The target was a RanBP2-type domain-containing protein from Fusarium.

Target sequence: MIETYDKPPETILFWQCRQRLDTKTKCKYLNNKENMTCNGCKSKRGKGDVALDQYKRKIGVLQKVEGVVEYWEHLEPKDSIQEGGTGV

Starting antibody Fv, numbered sequentially along each chain: VH: QVQLVQSGGGLVQPGGSLRVSCAASGFELSDYSLDWVRQAPGKGFEWVGRSESEAYGGTTEYAASVRGRFTISRHTSEDLLYLELNTVKTEDTAVYFCARGRPPRGYPGVQEMYFDIWGQGTMVTVSS VL: DIQMTQSPSSVSASVGDRVIITCRASQGIDDDLAWYQQKPGRAPRLLIYDADDLESGVPSRFSGRGSGTEFTLTINSLQPEDFATYYCQQNDDFIITFGGGTKVEIK

The two are predicted to dock like this:
Amino acid sequence: MIETYDKPPETILFWQCRQRLDTKTKCKYLNNKENMTCNGCKSKRGKGDVALDQYKRKIGVLQKVEGVVEYWEHLEPKDSIQEGGTGV
Amino acid sequence: QVQLVQSGGGLVQPGGSLRVSCAASGFELSDYSLDWVRQAPGKGFEWVGRSESEAYGGTTEYAASVRGRFTISRHTSEDLLYLELNTVKTEDTAVYFCARGRPPRGYPGVQEMYFDIWGQGTMVTVSS
Amino acid sequence: DIQMTQSPSSVSASVGDRVIITCRASQGIDDDLAWYQQKPGRAPRLLIYDADDLESGVPSRFSGRGSGTEFTLTINSLQPEDFATYYCQQNDDFIITFGGGTKVEIK
Repeated sequence: MIETYDKPPETILFWQCRQRLDTKTKCKYLNNKENMTCNGCKSKRGKGDVALDQYKRKIGVLQKVEGVVEYWEHLEPKDSIQEGGTGV
Repeated sequence: QVQLVQSGGGLVQPGGSLRVSCAASGFELSDYSLDWVRQAPGKGFEWVGRSESEAYGGTTEYAASVRGRFTISRHTSEDLLYLELNTVKTEDTAVYFCARGRPPRGYPGVQEMYFDIWGQGTMVTVSS
Repeated sequence: DIQMTQSPSSVSASVGDRVIITCRASQGIDDDLAWYQQKPGRAPRLLIYDADDLESGVPSRFSGRGSGTEFTLTINSLQPEDFATYYCQQNDDFIITFGGGTKVEIK
């Protein structure tokens, strides 16, 4: 069971569309948080779309939409480099 | 012929600055996202940052290890991409590659970040 | 960030052998994985994209498979020119990460 919240993570700045365009291609268009429709494929923000912070780290995933309410999983981002310090 | 040709680099002292250049030929720079990826001697790869194509919003992103110290800029009319390394550390010693993401598959704004074209690499050595 | 773990770190094999290299992701990445070959002093060469799609011009003895968190690169019938280091790379996350590499040495 995935814990969800009825709003995106508070540090959201962007979201990446993850809607499938065909059997081999996913959208992946980067949208500003205020856009509710993907500028790339024109789908409404929906299940599978990914919340990103100002550094484009993955911080959430949209799990379902019921009416106008979005239910988001919230994730703690990790850099590929030690958190809070110099990378490598 | 499609290629990325790099120049610049060399020896720099800690705390100093230098610039690495990447010249595109055989394709329109404005249509592609371009990344910087580095490889320390004898080590694997670390992504440094990305300059997004205009179709993908034209933004610039950086890895946490270089954020605030490095700057990526495009000079699209000249088919040039720059990486400016500032406040360098010995840990920044590496071969720096520019790399092109695979072209769109008929969908505007779709970018797959598998790097199909790489520059030849430019060595940057940070040493006292 | 998504951590990519490769194994083995190195392998010694003879011409004609099958070599299998494994890459594991710290979280699900669907099929958003590439394999690269790098020879000393050179830039990497894209071999496989989308986990199992062969890049144009790459010999068919290279193949990839996997999805989710576990992926393999297989070299069927190793050739002398396959001496190189192989790297995986995920692009499911906006932030790109690479595996640590697998050095293939010809006996």

All structures and binding outcomes described here were predicted by computation, and none was measured in an experiment.

The first variant combined VH A55→V, VL D32→I and VL D53→E, and it ranked worse than the starting design. VL D32 had formed salt bridges with target K26 and K28, whereas isoleucine merely lay against target R18. VH V55 lost a backbone hydrogen bond to target Y29, while VL E53 kept the bridge to target K24. The binder shifted and other carboxylates took over K26 and K28. Removing an acid from between lysines may have been costly, but no edit was tested alone.

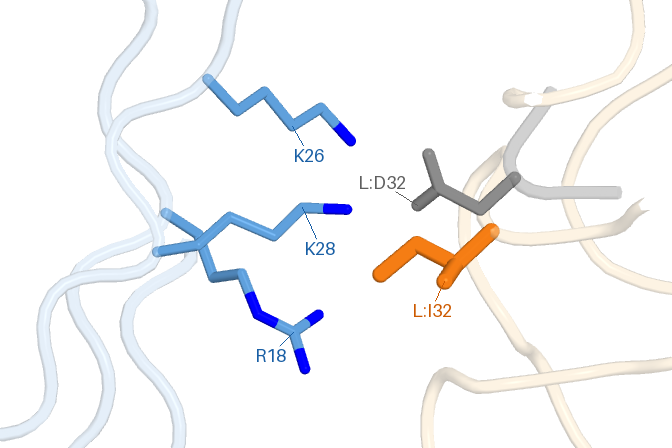
VL D32→I beside target R18, K26 and K28, with the old side chain gray, the new one orange and target residues blue. In every panel, a dashed line is a polar contact in that particular model; a bond that most other predictions lack is treated as absent in the text.

VL F94→Y, made alone on the starting design, came out ahead in the prediction and became the incumbent. Phenylalanine had rested against target L30 and K56, and tyrosine kept only K56. An aromatic ring with a polar tip may suit the neighborhood of a lysine, although no new contact accounted for the gain.

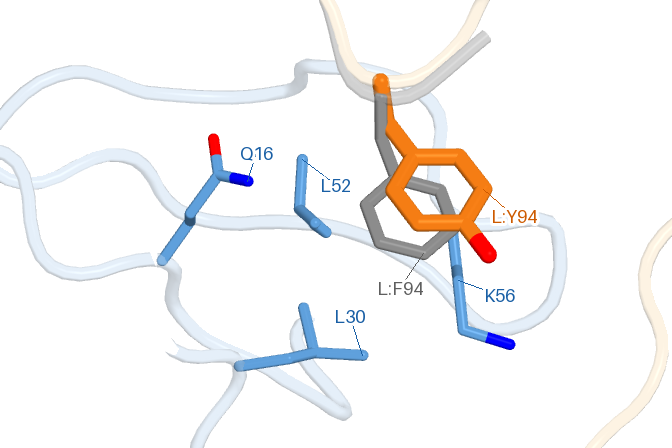
VL F94→Y with target Q16, L30, L52 and K56.

With VL D50→Q, predicted binding was essentially unchanged, and the incumbent stayed. Aspartate had only grazed target K24. The longer, neutral glutamine lay against that residue and hydrogen-bonded to its backbone, a gain perhaps offset by the loss of negative charge near a lysine.

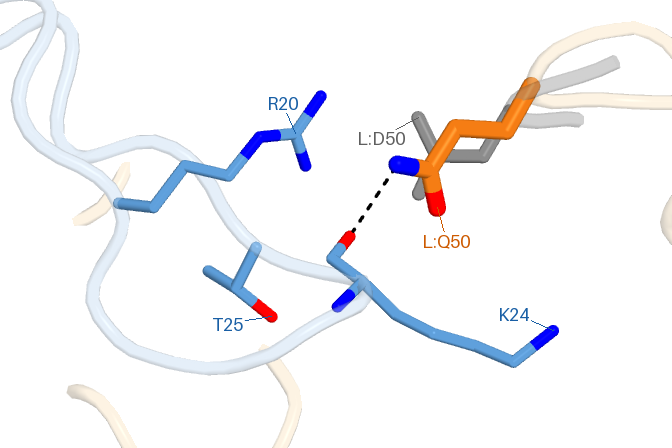
VL D50→Q with target R20, K24 and T25.

Pairing VH V110→H with VL D92→N gave a variant that ranked level with the incumbent and was set aside. Histidine added target L21 to valine's contact with target C27. Asparagine preserved the backbone hydrogen bond to target R18 but gave up the salt bridge. Either the effects cancelled or neither mattered much.

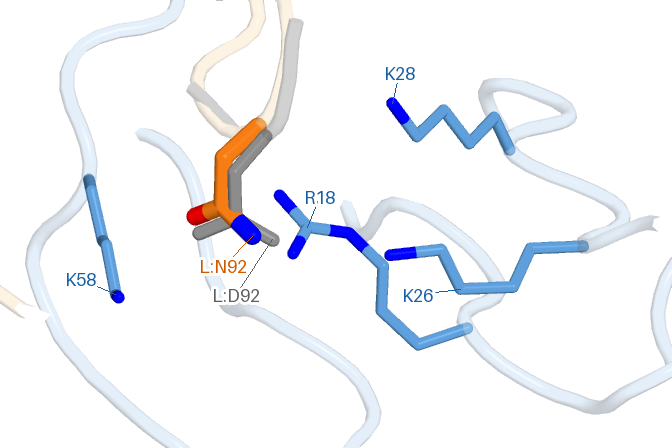
VL D92→N with target R18, K26, K28 and K58.

VL N91→D and VL I95→L together produced a better predicted binder, and both were carried forward. Aspartate retained the backbone hydrogen bond to target K28 and added a salt bridge to it, supplying charge with little change of shape. Leucine leaned on target R57 as isoleucine had, and VH T59 gained a hydrogen bond to target K56. The new ion pair was a plausible contributor, though its share could not be separated.

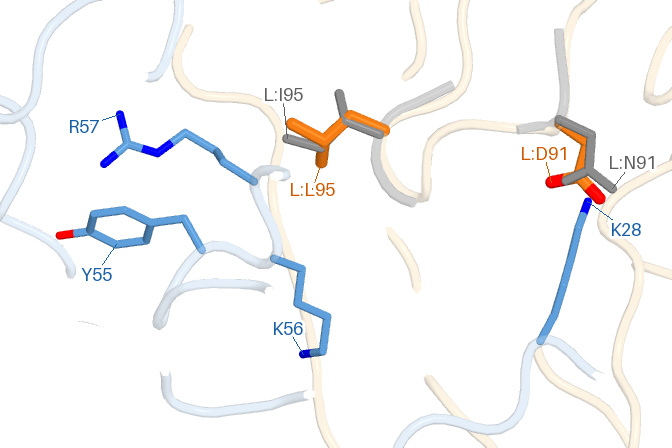
VL I95→L and VL N91→D with target K28, Y55, K56 and R57.

The variant bearing VH Y107→H and VL D92→N came out about even in the prediction and was not kept. The smaller histidine still touched target L21 and T25 and hydrogen-bonded to target D22, but lost tyrosine's packing against D22 and its bond to the L21 backbone. VL N92 forfeited bridges to target R18 and K26, suggesting that this charge was dispensable.

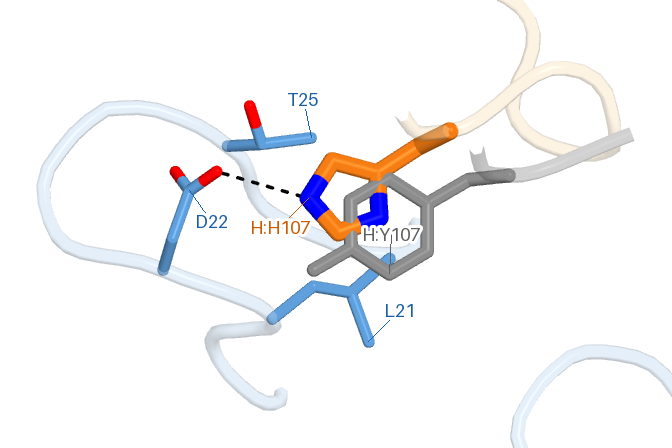
VH Y107→H with target L21, D22 and T25.

VL D53→G with VL Y94→S was expected to reduce affinity, so the incumbent stood. Glycine removed the salt bridge to target K24. Serine hydrogen-bonded to the backbone of target K56 but offered no ring for the lysine to lie against. The binder moved, and VH Y107 lost its hydrogen bonds to target L21 and D22. Either truncation could have unsettled the interface.

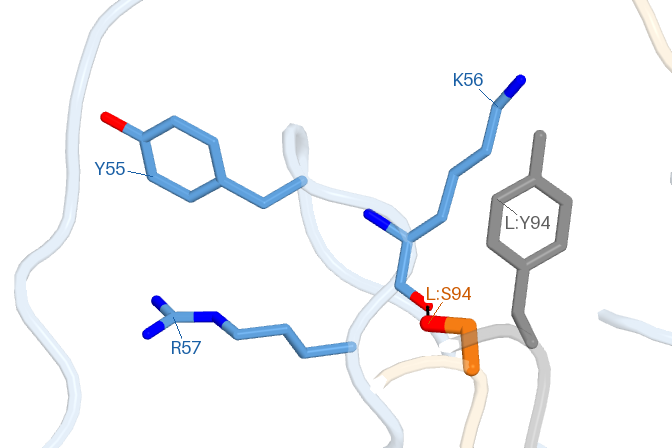
VL Y94→S with target Y55, K56 and R57.

Combining VH G109→A and VL Y94→K left the design far behind in the prediction, and both were dropped. The glycine had brushed target Y29, and the tyrosine had supported target K56. The variant could not be placed reliably on the target, so its contacts were unknown. Repulsion between lysines, or a loop strained by losing glycine, remained conjecture.

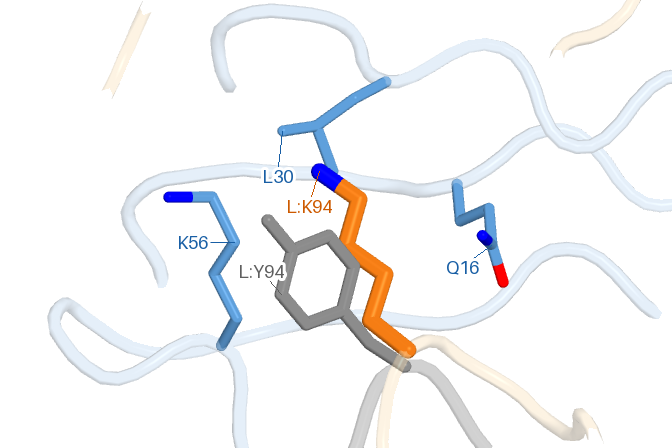
VL Y94→K, laid onto the earlier design's pose, with target Q16, L30 and K56.

A variant with VH Y56→Q, VH V110→L and VL D32→E ranked better and replaced the incumbent. VH Q56 lightly touched target Y29 and L30, where tyrosine had by then held no steady contact. VH L110 settled against target C27, which valine had only skimmed. VL E32 kept the bridges to target K26 and K28, while VL D92 lost its own to K26. The longer reach of leucine and glutamate may have improved the fit, but the credit belonged to the set.

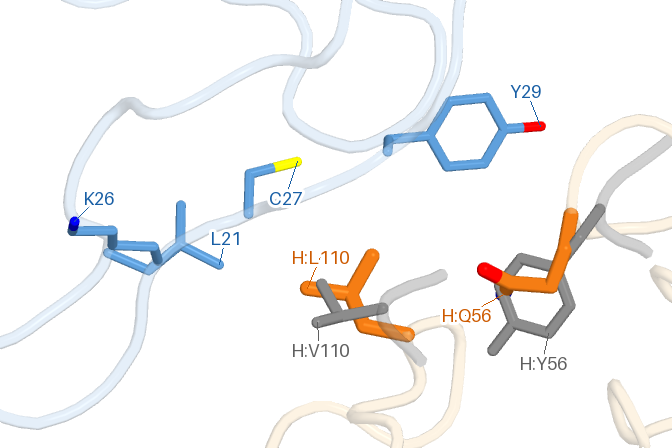
VH V110→L and VH Y56→Q with target L21, K26, C27 and Y29.

VL D53→Y plus VL D92→Y made no appreciable difference to the ranking, and neither was retained. VL Y53 exchanged a salt bridge for packing against target K24, and VL Y92 held target R18 by the backbone hydrogen bond alone. Bridges from VL D52 to target K24 and VL D91 to target K28 also disappeared. New packing by VH Q56 and VH L110 around target Y29 may have compensated.

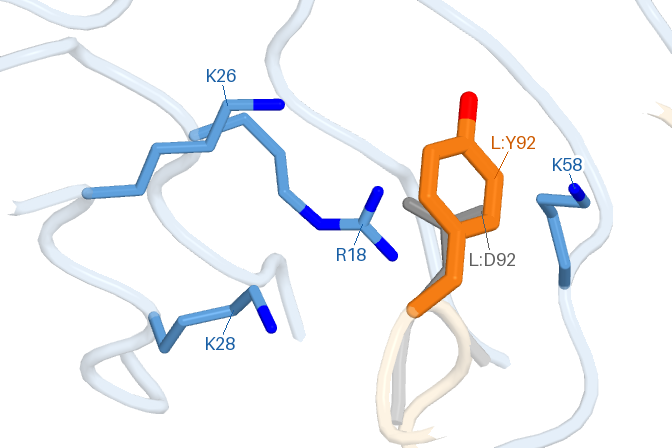
VL D92→Y with target R18, K26, K28 and K58.

The single edit VH G109→H was expected to leave affinity much as it was, and the incumbent remained. Where glycine had made no lasting contact, histidine met target G40 and hydrogen-bonded to its backbone. There was evidently room for a side chain, but little reward for this one.

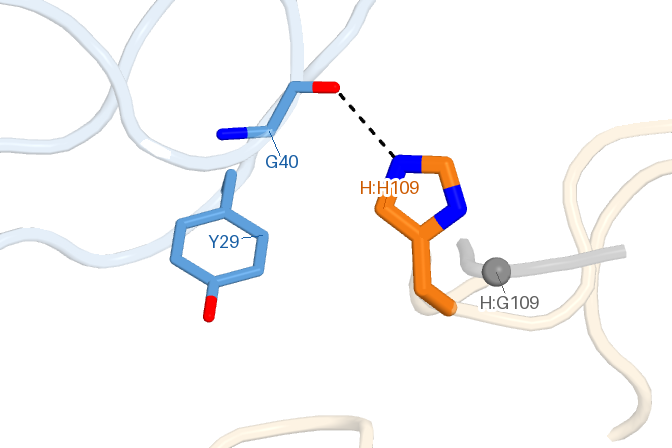
VH G109→H with target Y29 and G40.

VL D52→I with VL Y94→L yielded a far poorer predicted binder, which was discarded. Isoleucine abandoned the salt bridge to target K24. Leucine contacted target L52 instead of K56, and VH E61 lost its packing against target Y55. Since the VL D52 bridge had vanished earlier without a net penalty, suspicion fell more on the missing ring, though this was not isolated.

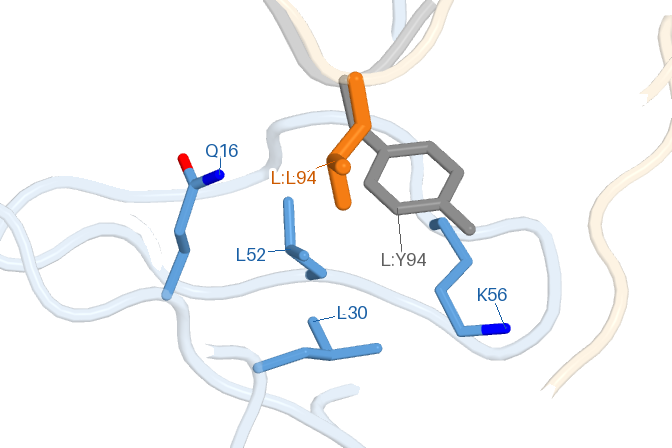
VL Y94→L with target Q16, L30, L52 and K56.

Together, VL D31→N and VL D92→N were expected to enhance affinity, and this variant became the incumbent. VL N31 lost faint contacts with target R20 and K24, and VL N92 lost both the salt bridge and the backbone hydrogen bond to target R18. However, VL D30 and VL E32 now bridged to R18, and VH Q56 closed against target Y29. Thinning a crowded acidic patch may have let the remaining acids pair better. VL D92→N had brought no gain in earlier combinations, so its partner edit or the changed surroundings probably mattered.

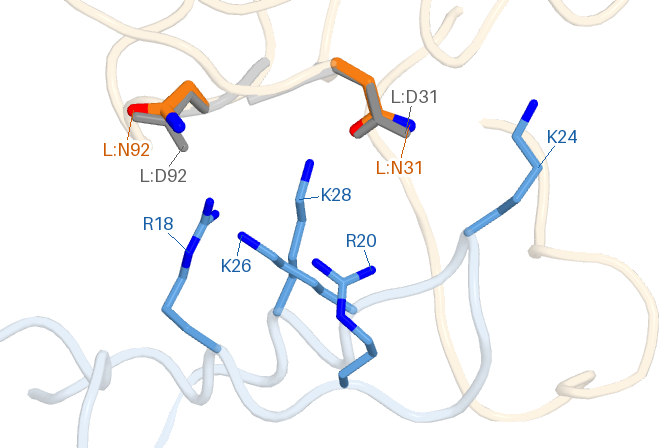
VL D92→N and VL D31→N with target R18, R20, K24, K26 and K28.

The combination of VL N31→L, VL D53→W and VL D91→S ranked far worse and was not adopted. Leucine scarcely reached target K24, and tryptophan lay against that lysine in place of a salt bridge. Serine kept the backbone hydrogen bond to target K28 but lost the ion pair. The bridges from VL D30 and VL E32 to target R18 went too, suggesting a broad loss of charge pairing.

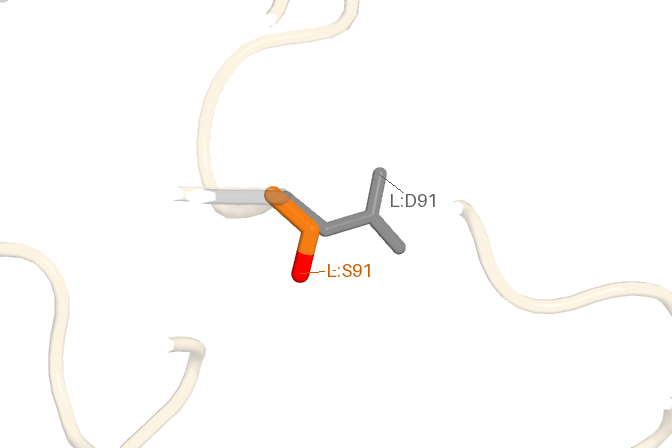
VL D91→S, with the old binder laid onto the new pose and no target residue close enough to draw.

VH P104→I with VH E112→S came out neither ahead nor behind in the prediction, leaving the incumbent in place. Isoleucine added target L21 to proline's contact with target T25, while VH position 112 made no steady contact in either form. VH L110 also reached target L21, but VH Y107 lost its hold on target D22 and T25, an apparently even exchange.

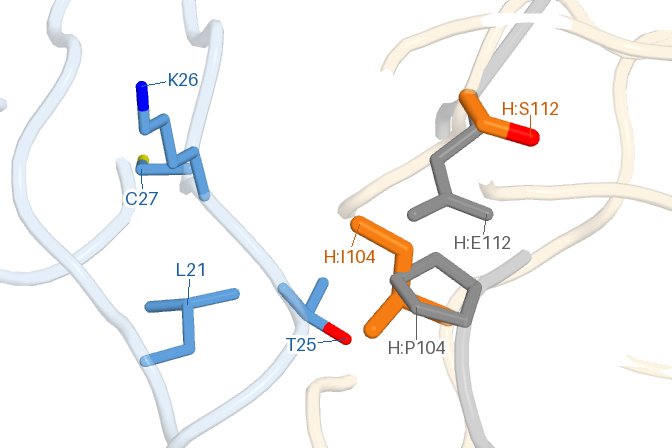
VH P104→I and VH E112→S with target L21, T25, K26 and C27.

The best design overall carried Y56→Q and V110→L in VH, and D31→N, D32→E, N91→D, D92→N, F94→Y and I95→L in VL. It ranked far better than the start, and its interface was predicted with confidence.

Final sequence: VH: QVQLVQSGGGLVQPGGSLRVSCAASGFELSDYSLDWVRQAPGKGFEWVGRSESEAQGGTTEYAASVRGRFTISRHTSEDLLYLELNTVKTEDTAVYFCARGRPPRGYPGLQEMYFDIWGQGTMVTVSS VL: DIQMTQSPSSVSASVGDRVIITCRASQGIDNELAWYQQKPGRAPRLLIYDADDLESGVPSRFSGRGSGTEFTLTINSLQPEDFATYYCQQDNDYLITFGGGTKVEIK

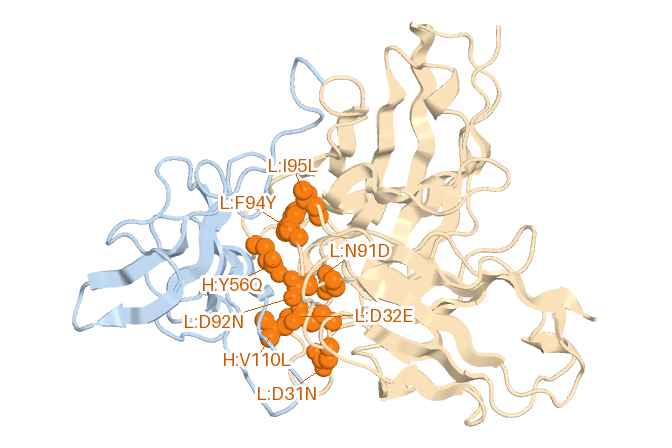
The final complex, with the target pale blue, the binder pale orange and side chains that differ from the start as orange spheres.

The predictions favored well-placed acids facing the target's basic residues: VL D30 at target R18 and K26, VL E32 at those residues and K28, VL D91 at target K28, and the more replaceable VL D53 at target K24. Neutral amides served at VL 31 and 92. Tyrosine at VL 94, against target L52 and K56, was the only gain traced to a single edit. Nearby, VH T59 and VH E61 gave target K56 polar partners, VH R67 lay against target Y55, and VL L95 against target R57. VH A55, Q56 and L110 supplied hydrogen bonds and packing around target C27, Y29 and L30, while a hydrogen-bonding ring at VH 107 suited target L21, D22 and T25.

The predictions disfavored every variant that removed the ring at VL 94 or the acid at VL 32 or 91, although other edits always accompanied those losses. Extra contacts from larger side chains at VL 50 or VH 109 brought no predicted advantage.